The target is a bacterial PTS EIIA type-2 domain-containing protein.

Target sequence: MRLFSLIAEDLVLLDVKAGERNSALREMVTALKRAKKISKDKELYDKLLKRENEGSTAVGGGFAIPHAKHKGIKNPVVLVALSRRGVEFHAPDGKPVRFFFFVVSHPADPGLNLRILAAIAHLLRKSSALAERLAGAETARQVLDVIRQEEESLHEG

Starting nanobody, numbered sequentially along the chain: QVQLQESGGGLVQAGGSLRLSCTTSGRTSRIDVISWFRQAPGEEREFVGAILTFIGDIYYADSVKGRFTISRDNAKNTFYLQMNSLKTEDTAVYYCAAMEELRNIFRPEEYDYWGQGTQVTVSS

No binding experiment underlies what follows; structures and outcomes alike are computed predictions.

The nanobody replacement Y59W, in CDR2, is expected to make little difference. Tyrosine and tryptophan both rest against L114 on a target helix, and the larger ring finds no additional partner. The starting design remains the parent sequence, meaning the best design so far, from which each mutant is made and against which it is compared.

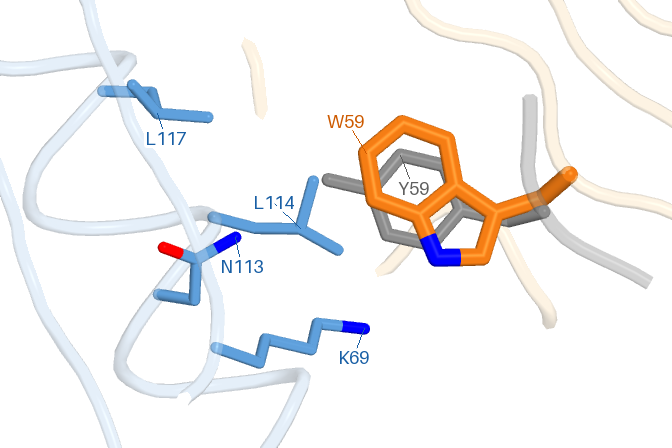
Y59W is shown with target K69, N113, L114 and L117, with the old side chain in gray, the new one in orange and the target residues in blue. The close-ups each come from a single predicted structure, whose polar contacts are dashed; some don't hold up in repeat predictions, and the text doesn't count them.

R30S+I105S is expected to help. Binder position 30, in CDR1, has no stable contact with the target as either arginine or serine. In CDR3, I105 lies against target L114, whereas the smaller, polar serine only grazes it, and neighboring N104 gains contact with target R115. A rearrangement of the loop may contribute, but neither replacement can be credited alone. Both enter the parent sequence.

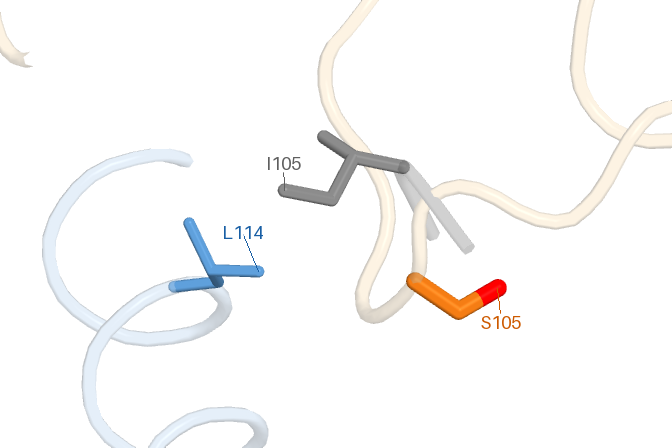
The binder replacement I105S is shown beside target L114.

F106M, in CDR3, is expected to hurt greatly. The binder's phenylalanine sits against target L114, while methionine makes no lasting contact. A broad, rigid ring probably covers this hydrophobic side chain in a way that a slender, flexible chain does not. F106 is retained.

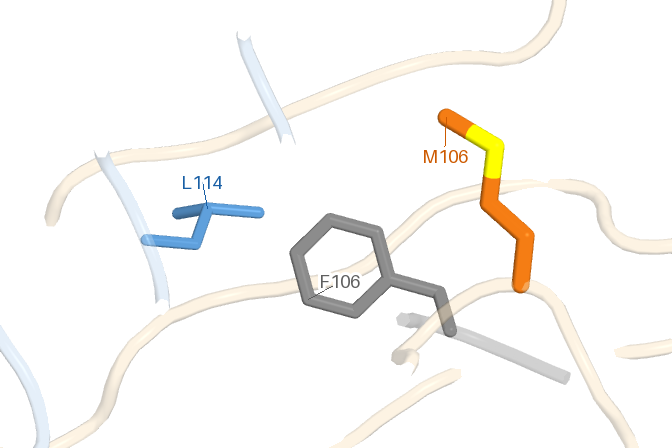
The binder replacement F106M is shown beside target L114.

The CDR3 mutant N104W is expected to hurt binding and is set aside. Asparagine and tryptophan both lie against target R115, so the added bulk brings no new partner. The contacts do not explain the decline.

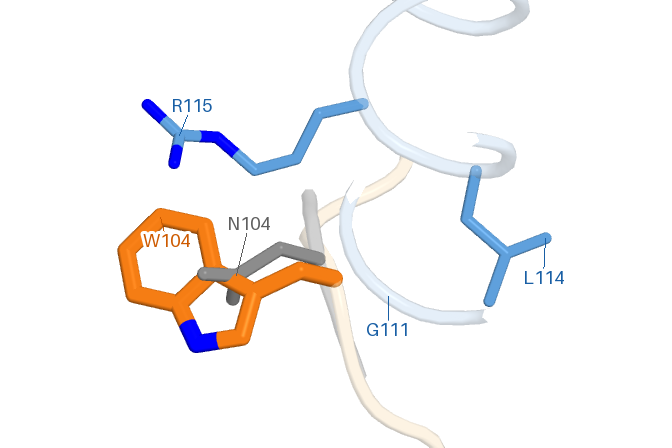
N104W is shown with target G111, L114 and R115.

In CDR2, I55S is expected to hurt substantially. The backbone hydrogen bond between this binder residue and target R51 survives, leaving no lost contact to account for the result. The larger, nonpolar isoleucine may support the local shape or exclude water better than serine does. The parent sequence keeps I55.

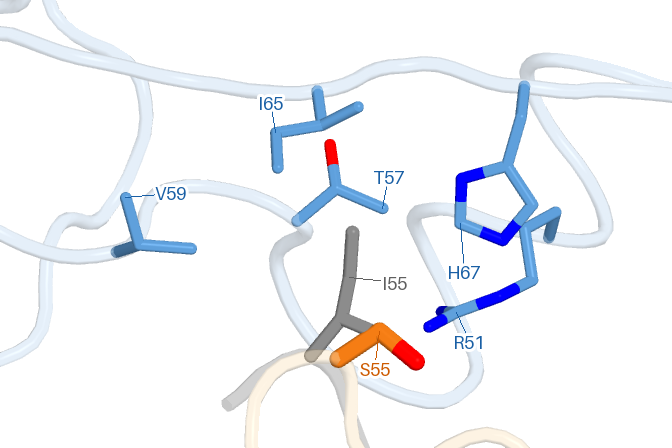
I55S is shown among target R51, T57, V59, I65 and H67.

Y59M, in CDR2, is expected to help. Where tyrosine meets only target L114, methionine also reaches P110 and G111, suggesting that a flexible, nonpolar chain follows this helical surface better than either aromatic residue. Nearby, binder L52 and D57 gain contact with target L117, and binder F54 with target A118. The gain comes despite the loss of the salt bridge from binder E101 to target K126 and of the packing between binder N104 and target R115. M59 joins S30 and S105 in the parent sequence.

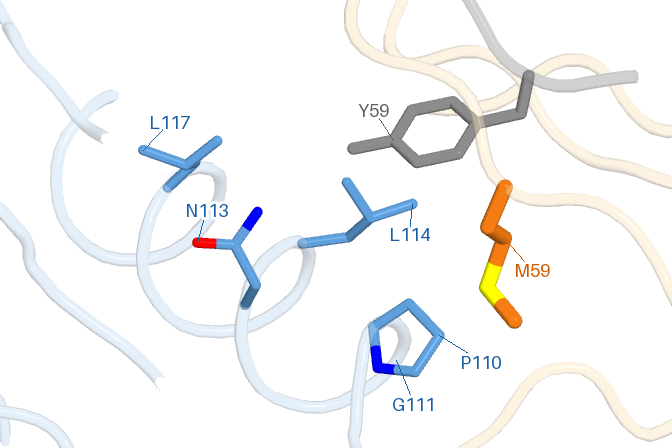
Y59M is shown with target P110, G111, N113, L114 and L117.

The CDR3 replacement F106Q is expected to hurt. In the current parent sequence the ring covers target G111 and L114, and the polar glutamine holds on to neither. Binder N104 also loses a backbone hydrogen bond with target R115, while binder I55 exchanges target I65 and H67 for L117. As with methionine, removal of the ring from a nonpolar patch is the likely cost, and F106 stays.

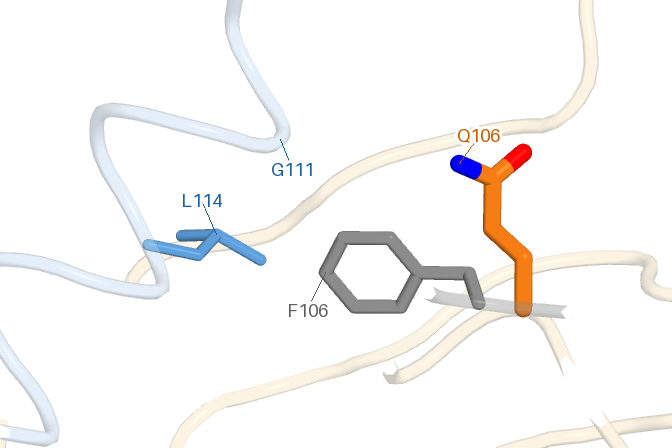
F106Q is shown beside target G111 and L114.

E101R, a charge reversal in CDR3, is expected to help. The binder's glutamate, no longer paired with target K126, only brushes target H122. Arginine lies against that histidine and forms a hydrogen bond with it, probably because its long chain and flat guanidinium group supply both reach and hydrogen-bond donors. R101 is carried into the parent sequence.

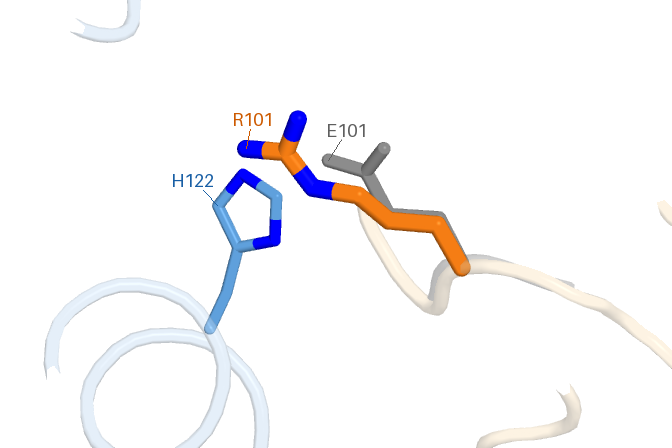
The binder replacement E101R is shown beside target H122.

D57N, in CDR2, is expected to hurt. Asparagine preserves the hydrogen bond to target H67 and the contacts with H67 and L117, but as a neutral residue it cannot keep the salt bridge to target R51. Binder I55 also loses its backbone hydrogen bond with R51, and binder F54 moves from target L117 and A118 to V59 and R125. Since the two side chains are similar in size, the missing charge is the likely cause. D57 is kept.

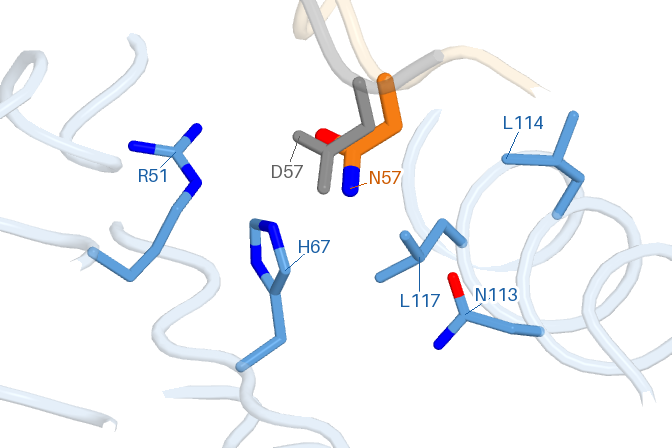
D57N is shown with target R51, H67, N113, L114 and L117.

The CDR3 mutant R101K is expected to hurt binding. Lysine keeps the positive charge, the hydrogen bond to target H122 and the packing against it, so the contacts offer no clear explanation. A planar guanidinium group may fit the histidine ring better than a small terminal amine, and the parent sequence retains arginine.

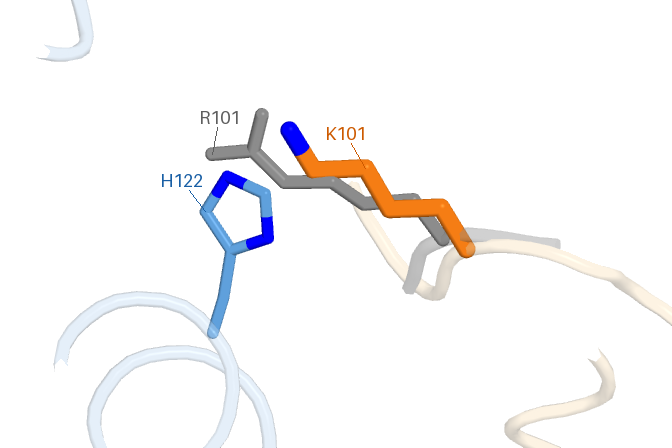
The binder replacement R101K is shown beside target H122.

D57I, in CDR2, is expected to hurt severely and is not adopted. The mutant cannot be placed reliably on the target, so its contacts are unknown. Chemically, a branched hydrocarbon can replace neither the aspartate's salt bridge to target R51 nor its hydrogen bond to target H67, which plausibly contributes.

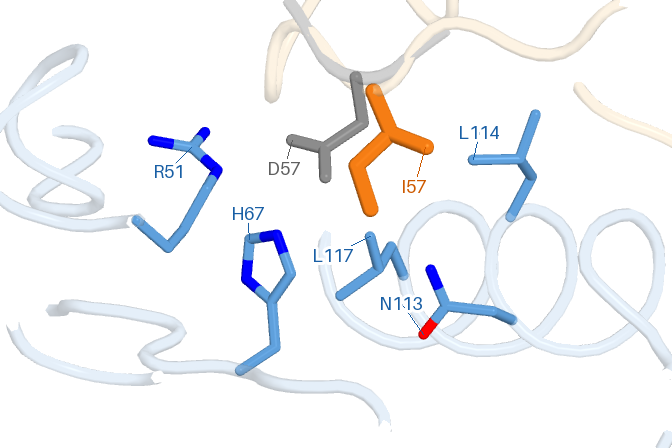
The D57I mutant is laid onto the parent's pose, with target R51, H67, N113, L114 and L117.

Together, the CDR2 replacements I55Y+M59E are expected to hurt greatly. Y55 keeps the backbone hydrogen bond with target R51 and the contacts with I65 and H67, while trading T57 for V59 and L117. E59 forms a salt bridge to target K69 and still meets L114, but gives up P110 and G111. Binder F54 also leaves target L117 and A118 for V59, and binder L102 loses target L114. The new salt bridge apparently does not make up for the disturbed nonpolar packing, although the share of each replacement is unresolved. Neither is kept.

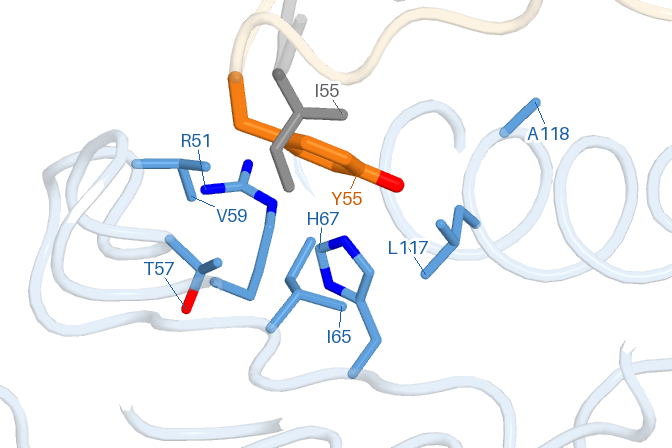
I55Y is shown among target R51, T57, V59, I65, H67, L117 and A118.

F106Q, now made in the parent sequence carrying R101, is expected to hurt by a wide margin. Glutamine again loses the ring's contacts with target G111 and L114, and the backbone hydrogen bond between binder N104 and target R115 again disappears. Why the penalty is larger in this background is not evident from the contacts. F106 remains.

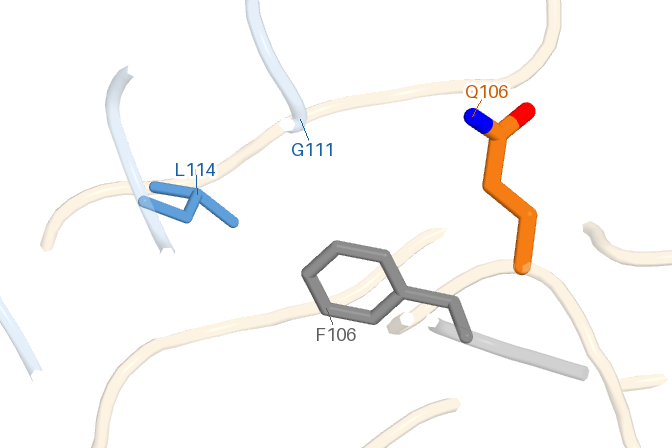
F106Q is shown with target G111 and L114.

M59Y+N104G, spanning CDR2 and CDR3, is expected to hurt. The restored tyrosine touches target L114 but not P110 or G111. Glycine loses the backbone hydrogen bond with target R115 and only skims G111, L114 and R115, perhaps because it loosens the loop. Binder L52 and F54 lose target L117 and A118, respectively, and binder I55 exchanges target T57 for L117. The result agrees with the earlier preference for M59, though either replacement may contribute, and the parent sequence is unchanged.

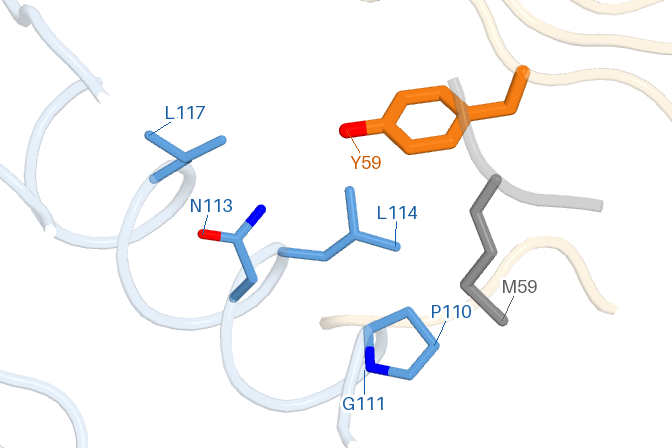
M59Y is shown with target P110, G111, N113, L114 and L117.

The CDR3 double mutant L102K+N104Y is expected to hurt binding markedly. L102 nestles among target L114, R115 and A118, whereas lysine leaves them for H122. Y104 lies across target R115, A118 and A119 but lacks the asparagine's backbone hydrogen bond with R115. The nanobody shifts on the target, with binder R101 losing its hydrogen bond to target H122 and binder I55 losing target T57 and H67. A charge in place of a nonpolar anchor, added bulk nearby, or both could drive this movement. The mutant is discarded.

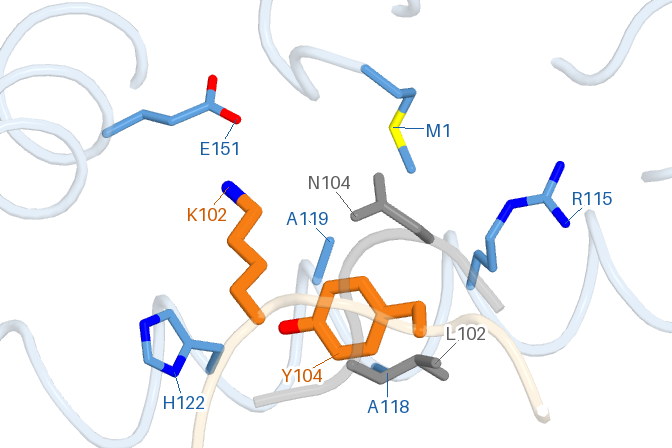
L102K+N104Y is shown with the old binder laid onto the new pose, near target R115, A118, A119 and H122.

D57V+R103L, in CDR2 and CDR3, is expected to hurt. Valine touches target H67, L114 and L117 but forfeits the salt bridge to R51 and the hydrogen bond to H67. Binder position 103 has only glancing contact with target R115 before and after. Binder L52 exchanges target L114 for A118, and binder F54 moves from target L117 and A118 to V59 and I65. The lost polar bonds are a plausible cause, although R103L is not tested alone. Neither replacement is carried forward.

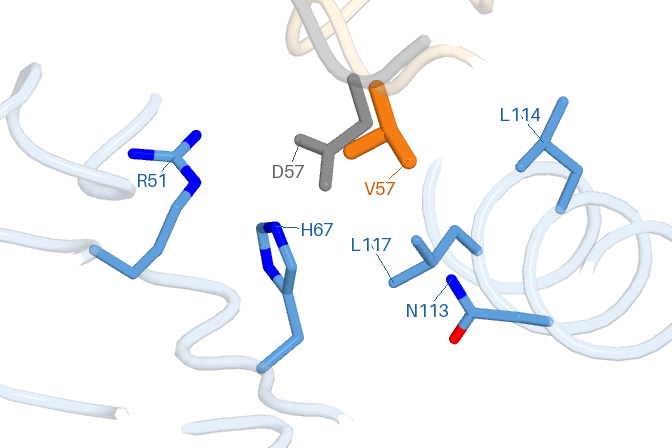
D57V is shown with target R51, H67, N113, L114 and L117.

D57E+R101Y, in the same two loops, is expected to hurt greatly. Glutamate preserves the aspartate's interactions with target R51, H67 and L117 and adds L114, while tyrosine stays against target H122 without the hydrogen bond. Binder F54 leaves target L117 and A118 for V59 and R125, binder I55 loses target T57, and binder L52 gains target A118. The longer acid may displace CDR2, and the missing hydrogen bond may also matter, but the effects cannot be separated. The parent sequence stands.

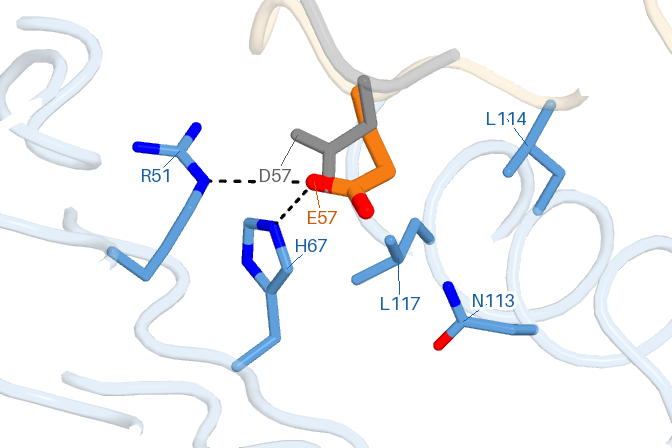
D57E is shown with target R51, H67, N113, L114 and L117.

The best design overall is R30S+Y59M+E101R+I105S. It is predicted to bind far better than the starting nanobody, and its interface is modelled with confidence.

Final sequence: QVQLQESGGGLVQAGGSLRLSCTTSGRTSSIDVISWFRQAPGEEREFVGAILTFIGDIMYADSVKGRFTISRDNAKNTFYLQMNSLKTEDTAVYYCAAMERLRNSFRPEEYDYWGQGTQVTVSS

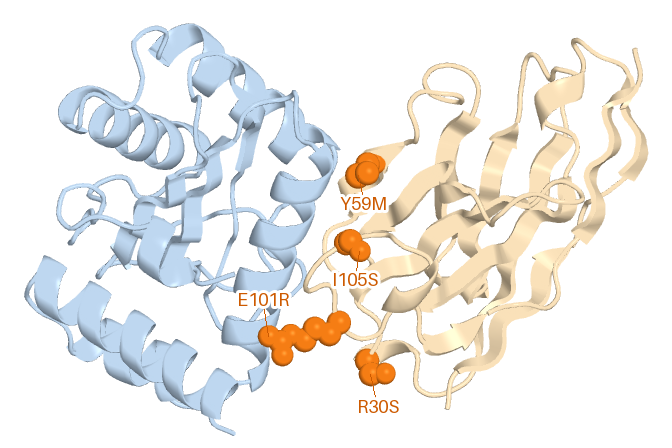
The whole final complex is shown with the target in pale blue, the binder in pale orange and the side chains that differ from the start as orange spheres.

The predictions favor a binder that covers the target's helical surface from P110 to A121 with well-fitted nonpolar side chains. In CDR2, L52 meets target L114 and L117, F54 covers target L117, A118 and A121, and a flexible methionine at position 59 reaches target P110, G111 and L114. In CDR3, L102 sits among target L114, R115 and A118, and position 106 favors phenylalanine over methionine or glutamine against target G111 and L114. Beside this surface, binder I55 rests against target T57, I65 and H67.

Around that core, the models favor specific polar partners: a short acid at binder position 57 for target R51 and H67, arginine at 101 for target H122, and asparagine at 104, with its backbone hydrogen bond to target R115. Binder D32 pairs with target R125, although no mutant tests it. Serines at binder positions 30 and 105 are supported only as a pair.

The predictions argue against removing the charge of binder D57 or the ring of F106, shrinking I55 to serine, and treating lysine as equivalent to R101. Mutants that put a charge at position 59 or 102 also fare poorly, though each carries a second replacement, and those that draw binder F54 away from target L117 and A118 are consistently expected to hurt binding.